Engineer: The target is a DUF6894 domain-containing protein from an unclassified Tardiphaga.

Target sequence: MPLFYFHLVAARATVLDEDGIRLADREKALAYARDLMDELARSVKTTGSVIVVENDDDGEMFEVPPLGPSH

Starting antibody Fv, heavy (HC) and light (LC) chains, each numbered sequentially: VH: QVHLVQSGAEVKKPGASVKVSCKASGYISTTSKLHWVRQAPGQRLEWMGWIRPFVGQTRYSQKFQDRVTITRDTSASTAYMELSSLRSEDTAVYYCALLLGRFIPDDSIIWGQGTMVTVSS VL: DIVMTQSPDSLAVSLGERATINCKSSQNLYSLFFEKSYLAWYQQKPGQPPKLLFYWASTRASGVPDRFSGSGSGTDFTLTISSLQAEDVAVYYCHQYRRSVWTFGGGTKVEIK

Co-folded model of the target and the binder:
């Protein structure tokens, strides 16, 4: 199973995920990241904050919520 | 509201194994970690390891990694800690403790009632 | 590992007087992201599990009397009992949860003088 890291990123602050979590695929990583975002929204303002998901196996990185056009 | 209930007290001989259970009643988020912590008489709390109940991933203390195994049964909402090759110095109260998610507003830590394990020669 | 050091090891205080317990961490527990320190305080009485008093260093857990206060940030933290009551006789522990490997202070036993 791929190892995914879930980092919290804001303009001037980052919380690195020290442990990571093995998840089957990108779809599972997205679901986990959305659960983290829901948790974050209940504790702090999420404006300008994202979760950066890093797949350690292939180096792929993506943000949650995603930035990009609705296409 | 989450509530943790542990199995009852145990008396063991040196060299045996013990398996302590921790049953959760209530919702446990996919981001939660369940920790195991012990306390020998008159000693500080000592961390043993954790499990992510959602996926079964574990991390162990370097001190205990050769003797401890943490598992879970998702259908029973129960985690287990097994300690092997018991010695008299393993006499302690064993606690499970749940960190409710990573970022939740009340960021609470919930403790089980403790399980006394006595190892006597 | 992050080492947690409590002082004093024991403390004898007259009823109604102030008790002060210190906790020092070997590493900074402050999160710039959350603007809080990953520090909890517990009260423990014989035969009982630890009872959470504070998390985020100074956030009061439910049901904790007003005479208790938690303060400090970063590496230096204080638990204060402004007017000691008989039911406050216990051992008090600090706990860092900044890392997934948890560490605890050695405890401070509070007794009535």
């Amino acid at each position: 199973m791929p190892l995914f890291y879930f980092h919290l990123v804001a303009a001037r602050a980052t919380v690195l995920d020290e442990d990571g979590i093995r998840l089957a695929d990108r779809e599972k990583a997205l679901a986990y990241a959305r659960d983290l975002m829901d948790e974050l929204a209940r504790s702090v303002k999420t404006t300008g904050s994202v979760i950066v998901v890093e797949n350690d196996d292939d180096g792929e990185m993506f943000e949650v919520p995603p930035l990009g056009p609705s296409h | 509201q989450v509530h943790l209930v542990q199995s009852g007290a145990e008396v063991k001989k040196p060299g045996a194994s013990v398996k302590v259970s921790c049953k959760a009643s209530g919702y446990i988020s996919t981001t939660s970690k369940l920790h195991w912590v012990r306390q020998a008489p008159g000693q500080r709390l000592e961390w043993m390891g954790w499990i992510r109940p959602f996926v079964g991933q574990t991390r162990y203390s370097q001190k205990f990694q050769d003797r401890v195994t943490i598992t879970r049964d998702t259908s029973a909402s129960t985690a287990y800690m097994e300690l092997s090759s018991l010695r008299s110095e393993d006499t302690a109260v064993y606690y499970c403790a749940l960190l409710l998610g990573r970022f939740i507003p009340d960021d609470s830590i919930i403790w089980g009632q403790g399980t006394m394990v006595t190892v006597s020669s | 590992d992050i080492v947690m050091t409590q002082s004093p090891d024991s403390l004898a205080v007259s009823l109604g007087e102030r008790a002060t317990i210190n906790c020092k961490s070997s590493q900074n527990l402050y999160s710039l992201f959350f603007e809080k320190s990953y520090l909890a305080w517990y009260q423990q009485k014989p035969g009982q599990p630890p009872k959470l008093l504070f998390y985020w260093a100074s956030t009061r857990a439910s049901g904790v009397p007003d005479r208790f206060s938690g303060s400090g940030s970063g590496t230096d933290f204080t638990l204060t009992i402004s007017s000691l009551q008989a039911e406050d006789v216990a051992v008090y522990y600090c706990h860092q949860y900044r890392r997934s490997v948890w560490t605890f202070g050695g405890g401070t036993k509070v007794e009535i003088k």

Analyst: Every structure and every effect on binding here is predicted, not measured.

Engineer: What do HC T30V/K33D and LC L32Y/S100R do?

Analyst: The modelled interface deteriorates sharply, leaving no reliable pose. HC T30 originally hydrogen-bonds to target D35, which a valine side chain cannot do, and HC K33 pairs with target D19, which aspartate would likely repel. LC L32 touches target A13 and LC S100 bonds to target E18 and D19, so blame cannot be assigned.

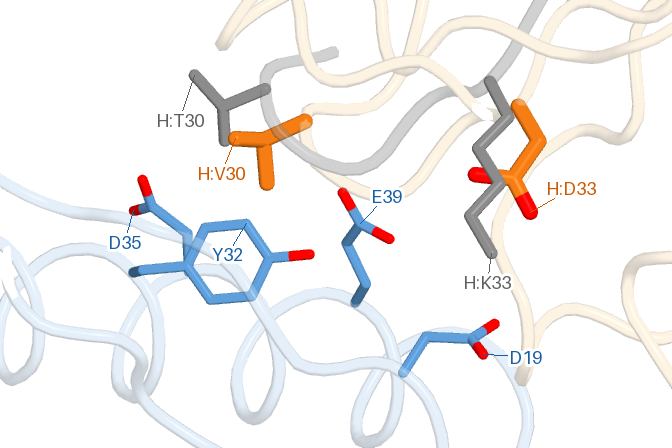
HC T30V/K33D near target D19, Y32, D35 and E39, with old side chains gray, new ones orange and target residues blue. These views use one predicted model apiece and draw its polar contacts as dashes; the text counts only contacts that most of the models share.

Engineer: And HC Q57R with LC L32V/F33W?

Analyst: Again the modelled interface deteriorates badly, with no dependable placement. LC F33, in CDR-L1, normally covers target L8, A10, A13, V15 and L40, where tryptophan may be too bulky. The candidate also replaces HC Q57, which bonds to the target's G20 backbone.

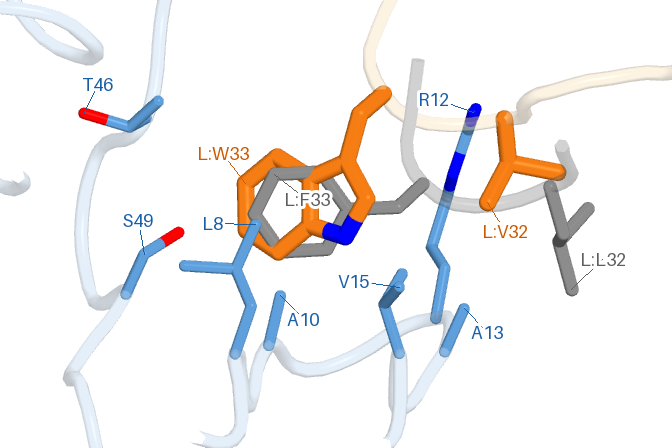
LC L32V/F33W near target L8, A10, A13 and V15.

Engineer: What about HC K33V/R102Q/I104L?

Analyst: The modelled interface improves, making this the best design so far. In CDR-H3, HC Q102 gives up arginine's bond to the target's F6 backbone for one to helical Y32, keeping the L36 and E39 contacts. HC L104 trades packing on target E39 for a backbone hydrogen bond to it, and reaches L40 and S43. This fit may outweigh losing the HC K33 salt bridge, though no mutation is isolated.

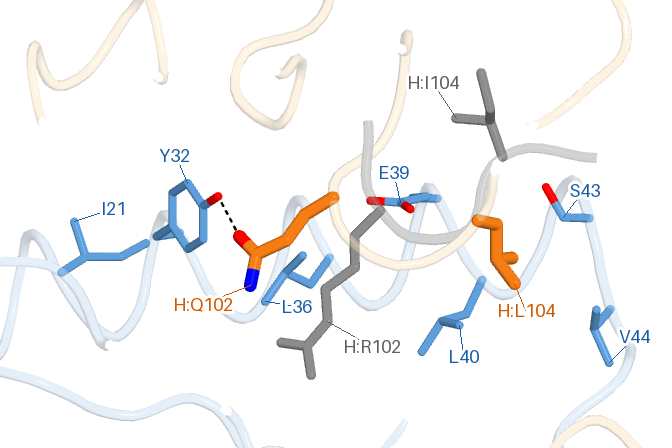
HC R102Q/I104L near target Y32, L36, E39, L40 and S43.

Engineer: From there, how does HC V55R with LC F33L/F34L fare?

Analyst: The modelled interface deteriorates severely, and the pose becomes uncertain. Both phenylalanines lie against target L8 and nearby hydrophobic residues, which leucines may cover less well. Arginine also puts a charge where HC V55 meets target I21.

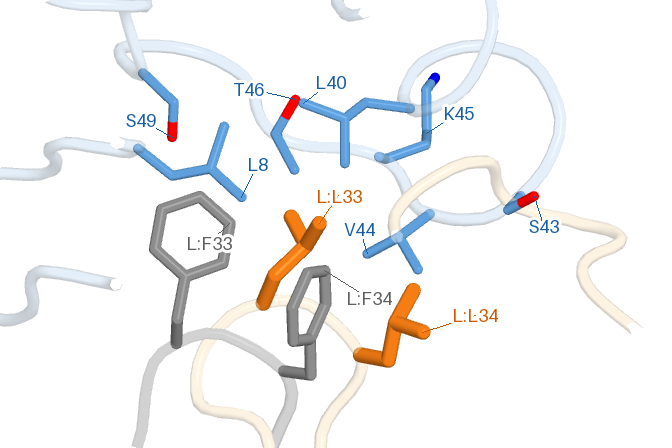
LC F33L/F34L, laid onto the earlier pose, near target L8, L40 and S49.

Engineer: What does HC R52I do alone?

Analyst: The modelled interface deteriorates. Isoleucine keeps this CDR-H2 position against target I21 but cannot make arginine's hydrogen bond to the G20 backbone. HC L104 also loses its backbone bond to target E39, so the cost may extend beyond the mutated site.

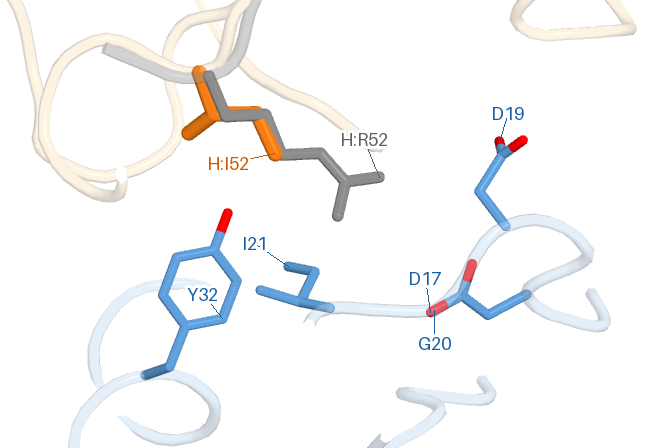
HC R52I near target G20, I21 and Y32.

Engineer: How about HC V55W?

Analyst: The modelled interface is essentially unchanged. Tryptophan extends valine's contact with target I21 to L23 and Y32, and HC R52 regains a bond to Y32, while HC L104 leaves target L40. The wider coverage earns it no place in the design.

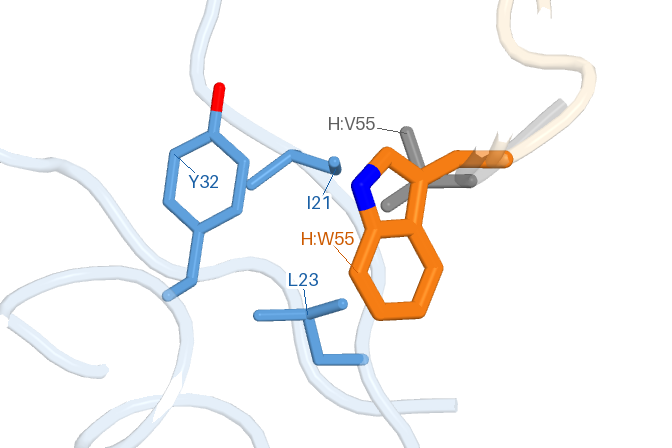
HC V55W near target I21, L23 and Y32.

Engineer: And HC V55A?

Analyst: The modelled interface holds steady, so valine stays. Alanine still reaches target I21, and HC R52 again bonds to target Y32. Size seems to matter little here.

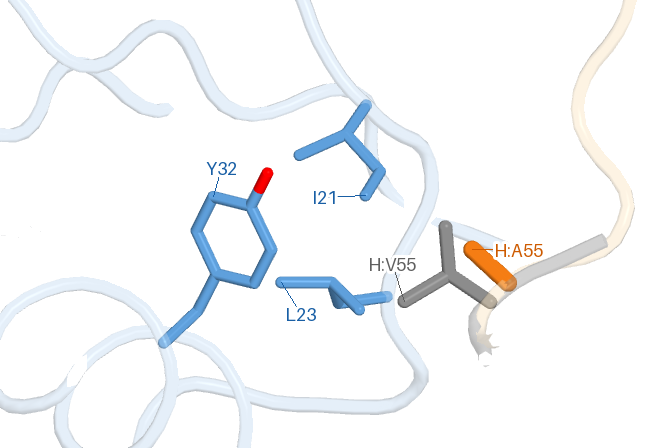
HC V55A near target I21, L23 and Y32.

Engineer: What happens with LC S100N in CDR-L3?

Analyst: There is no real change in the modelled interface. Asparagine drops serine's hydrogen bond to target D19, and HC R52 loses its bond to target G20. Both look dispensable here, so the G20 bond alone probably doesn't explain HC R52I. Serine stays.

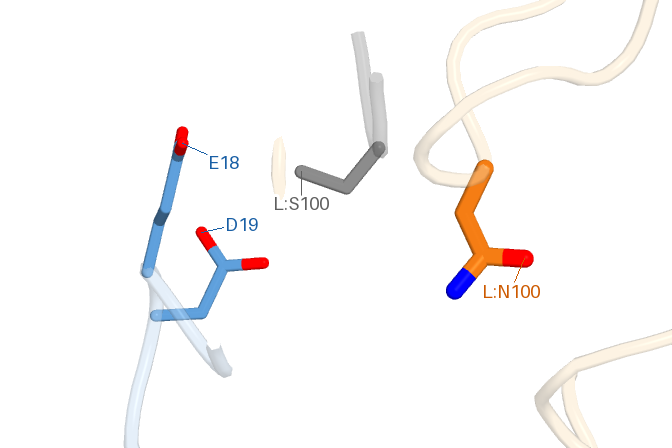
LC S100N near target E18 and D19.

Engineer: What about HC V33K/V55T with LC K36E/R99G?

Analyst: The modelled interface improves, and this becomes the best design so far. LC K36 had no lasting contact, whereas glutamate forms a salt bridge with target K45, a plausible contributor. The restored HC K33 only grazes target D19, HC T55 keeps the I21 contact, and LC G99 brushes target E18 as arginine did. Credit belongs to the set.

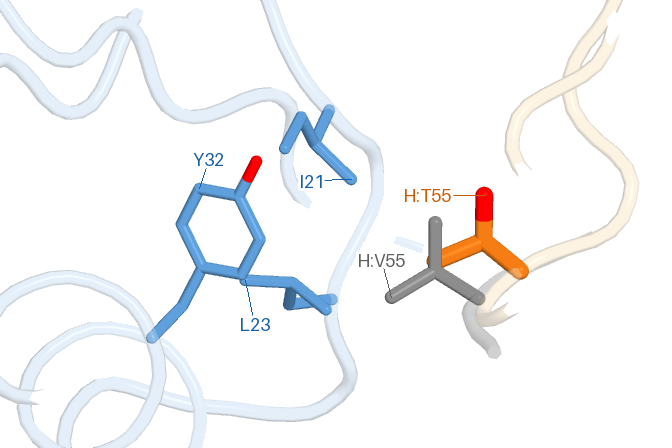
HC V55T near target I21, L23 and Y32.

Engineer: And HC D106G on top of that?

Analyst: The modelled interface improves, so glycine joins the best design so far. The aspartate only skimmed target R42, and glycine has no stable contact. Elsewhere, HC R52 recovers target G20, and LC L32 and F34 recover A13 and L40, while HC F103 and L104 shed some helix contacts. Added CDR-H3 flexibility, or less negative charge near an acidic target, may let the loops settle differently.

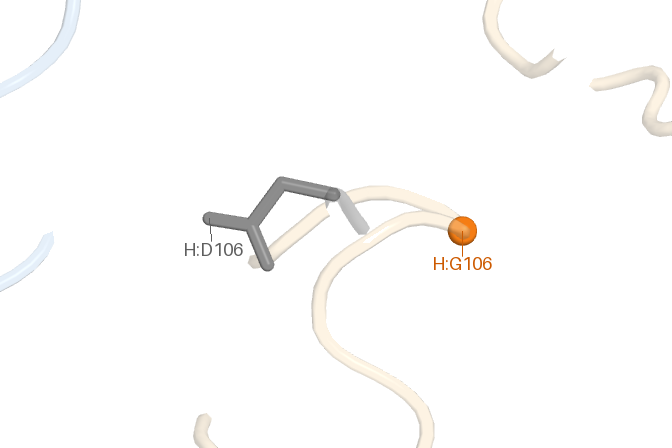
HC D106G, with the old binder laid onto the new pose and no target residue close enough to draw.

Engineer: What do HC G101P/L104H and LC S31T/S100D give?

Analyst: The modelled interface deteriorates drastically, without a trustworthy pose. Aspartate replaces LC S100's hydroxyl beside target D19, inviting repulsion. Proline could distort CDR-H3, and histidine changes its packing on target E39. Any of these might be responsible.

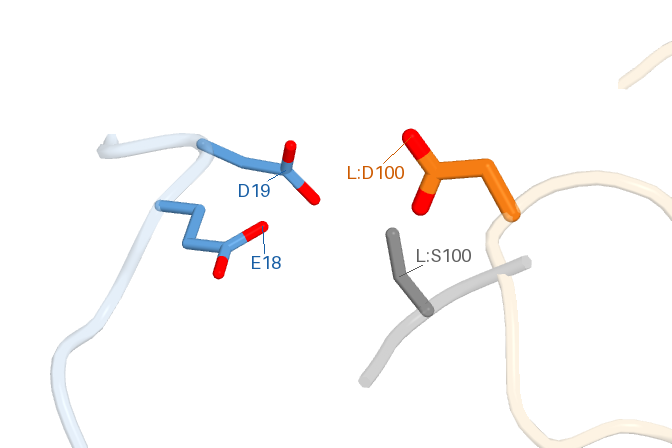
LC S100D near target E18 and D19.

Engineer: How about HC T30N/R52N/Q57L with LC E35Y?

Analyst: The modelled interface deteriorates greatly. HC N30 keeps the bond to target D35, and LC Y35 gains one to target R12. However, HC N52 and L57 both lose their bonds to the target's G20 backbone, and the HC K33 salt bridge to target D19 disappears. Loosening several holds on one loop may be the cost.

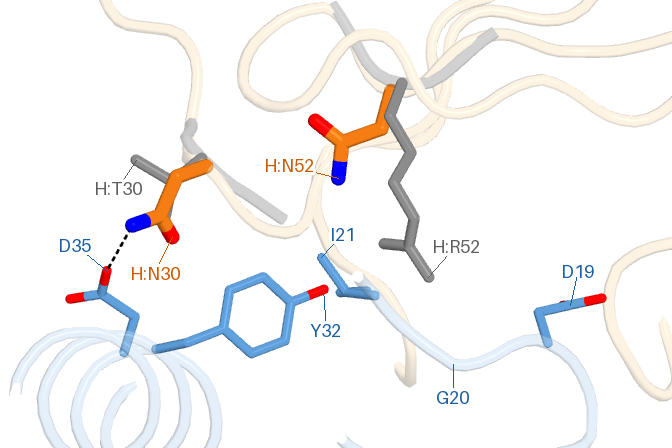
HC T30N/R52N near target D19, G20, I21, Y32 and D35.

Engineer: And HC S32G/K33Q/L104V?

Analyst: Here the modelled interface deteriorates steeply. HC V104 still packs on target E39 and adds a backbone bond, while HC position 32 has no steady contact either way. Two salt bridges go: HC K33 to target D19, and LC E36 to target K45. Since an earlier candidate improves without either, the contacts don't fully explain this.

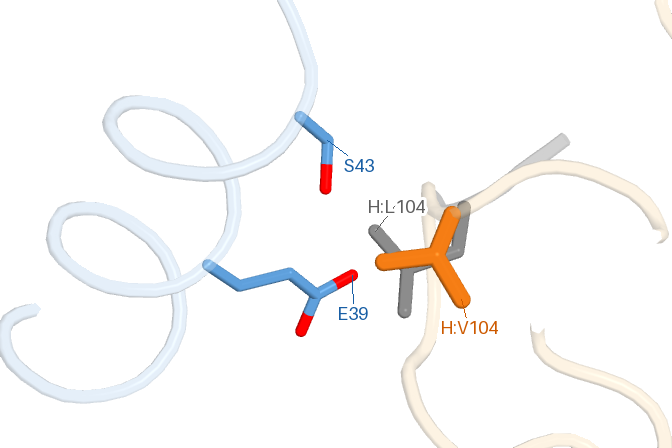
HC L104V near target E39 and S43.

Engineer: What comes of HC Q57F with LC F33Y/S100K?

Analyst: The modelled interface deteriorates heavily, and no convincing pose emerges. Tyrosine adds a hydroxyl where LC F33 sits on a largely hydrophobic patch, which may be costly to bury. The other mutations replace hydrogen-bond partners of target G20 and D19, so the cause remains open.

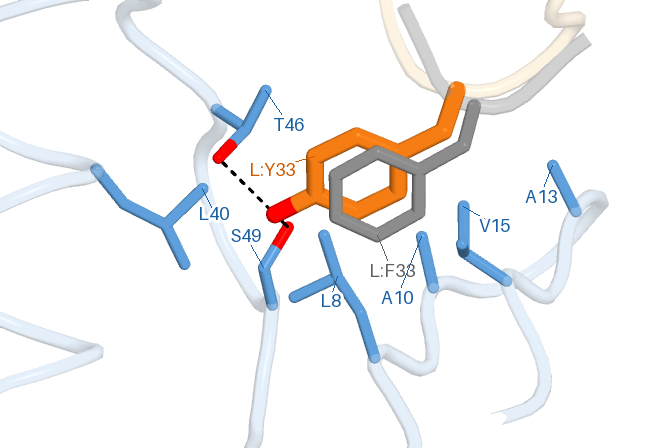
LC F33Y near target L8, A10, A13 and V15.

Engineer: What about HC F103L?

Analyst: The modelled interface stays about level. Leucine keeps target L8 and L36, exchanges V15 for L40 and adds a backbone bond to E39. This position seems to need hydrophobic bulk more than a ring, though phenylalanine remains.

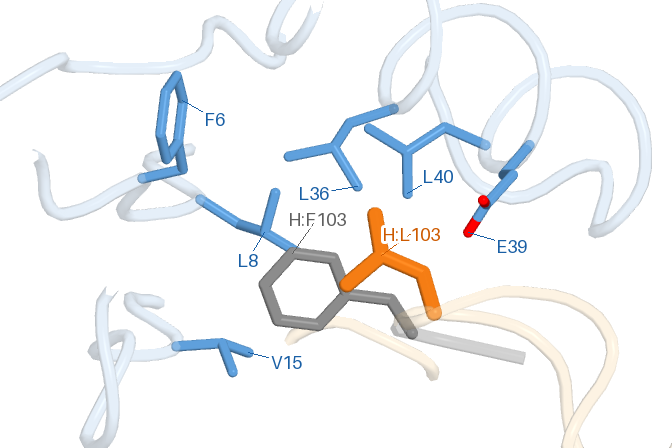
HC F103L near target L8, V15, L36, E39 and L40.

Engineer: And LC G99A?

Analyst: The modelled interface hardly shifts, so glycine is kept. A faint contact with target E18 goes, as does LC E36's salt bridge to K45, while HC F103 gains target L40. That bridge is apparently not essential.

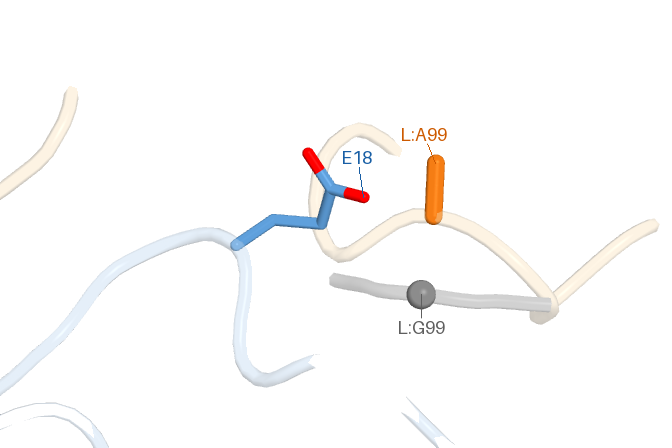
LC G99A near target E18.

Engineer: How do HC L99Q/Q102P and LC G99S fare?

Analyst: The modelled interface is much the same, and none is adopted. Proline loses HC Q102's hydrogen bonds to target D17, Y32 and E39 but still packs on L36, suggesting that packing can suffice. Neither HC Q99 nor LC S99 engages the target steadily.

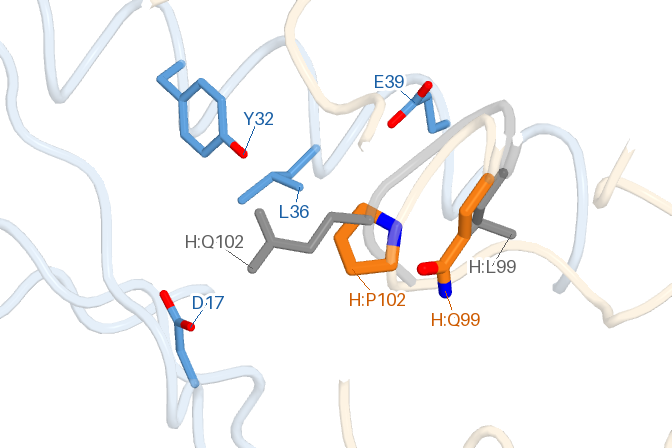
HC L99Q/Q102P near target D17, Y32, L36 and E39.

Engineer: What does HC R52T do?

Analyst: The modelled interface shows little change, and arginine stays. Threonine loses the bonds to target G20 and Y32 and only grazes I21, while HC K33's salt bridge also goes. New contacts from HC Q57 to the target's R22 backbone and from LC F34 to V44 may compensate. Isoleucine's setback comes in an earlier design, so the two aren't directly comparable.

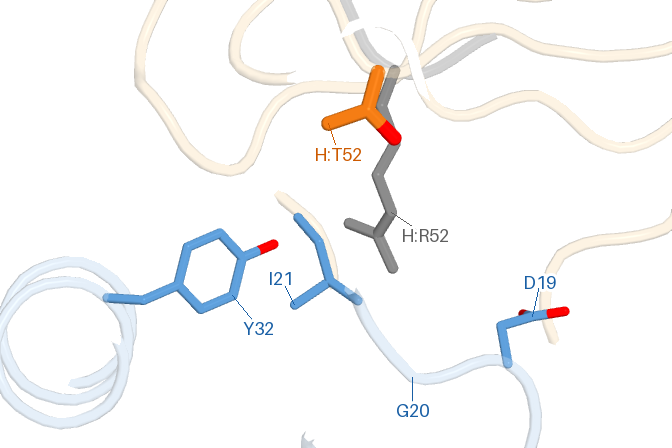
HC R52T near target D19, G20, I21 and Y32.

Engineer: Which design is best overall?

Analyst: The one carrying HC V55T/R102Q/I104L/D106G and LC K36E/R99G, with HC K33 restored. Its modelled interface is confidently placed and greatly improved over the start.

Final sequence: VH: QVHLVQSGAEVKKPGASVKVSCKASGYISTTSKLHWVRQAPGQRLEWMGWIRPFTGQTRYSQKFQDRVTITRDTSASTAYMELSSLRSEDTAVYYCALLLGQFLPGDSIIWGQGTMVTVSS VL: DIVMTQSPDSLAVSLGERATINCKSSQNLYSLFFEESYLAWYQQKPGQPPKLLFYWASTRASGVPDRFSGSGSGTDFTLTISSLQAEDVAVYYCHQYRGSVWTFGGGTKVEIK

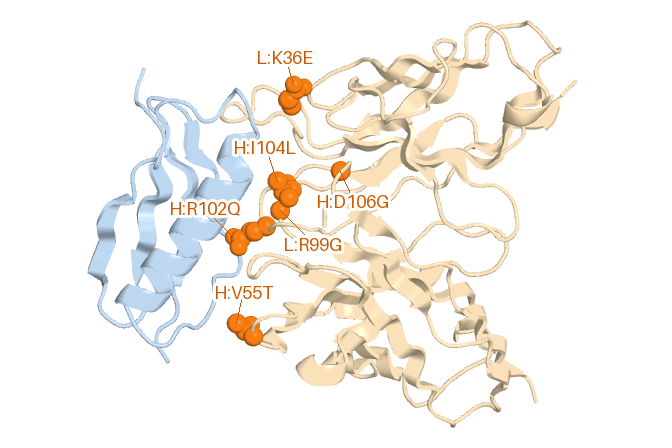
The final complex, with the target pale blue, the binder pale orange and side chains that differ from the start as orange spheres.

Engineer: So what does this target want from a binder?

Analyst: The predictions favor hydrophobic cover over target L8, V15, L36 and L40, supplied by LC F33, LC F34 and HC F103. Leucine also serves at HC 103. Every candidate replacing LC F33 loses its pose, though always alongside other mutations.

Along the target helix, they favor threonines at HC 30 and 31 bonding to D35 and E39, glutamine or proline at HC 102 against L36, and leucine at HC 104. Glycine at HC 106 is the one isolated gain.

The target's acidic loop, D17 to I21, suits positive charges and hydrogen-bond donors: HC K33, R52, Q57 and R59, and LC S100. Several of these bonds can be spared, and HC 55 accepts small or large uncharged side chains. LC E36 complements target K45, although that bridge appears optional.

The predictions argue against isoleucine at HC 52 and, less certainly, against acidic residues facing target D19, disturbing the CDR-L1 phenylalanines, or removing both the HC R52 and Q57 bonds to the G20 backbone at once.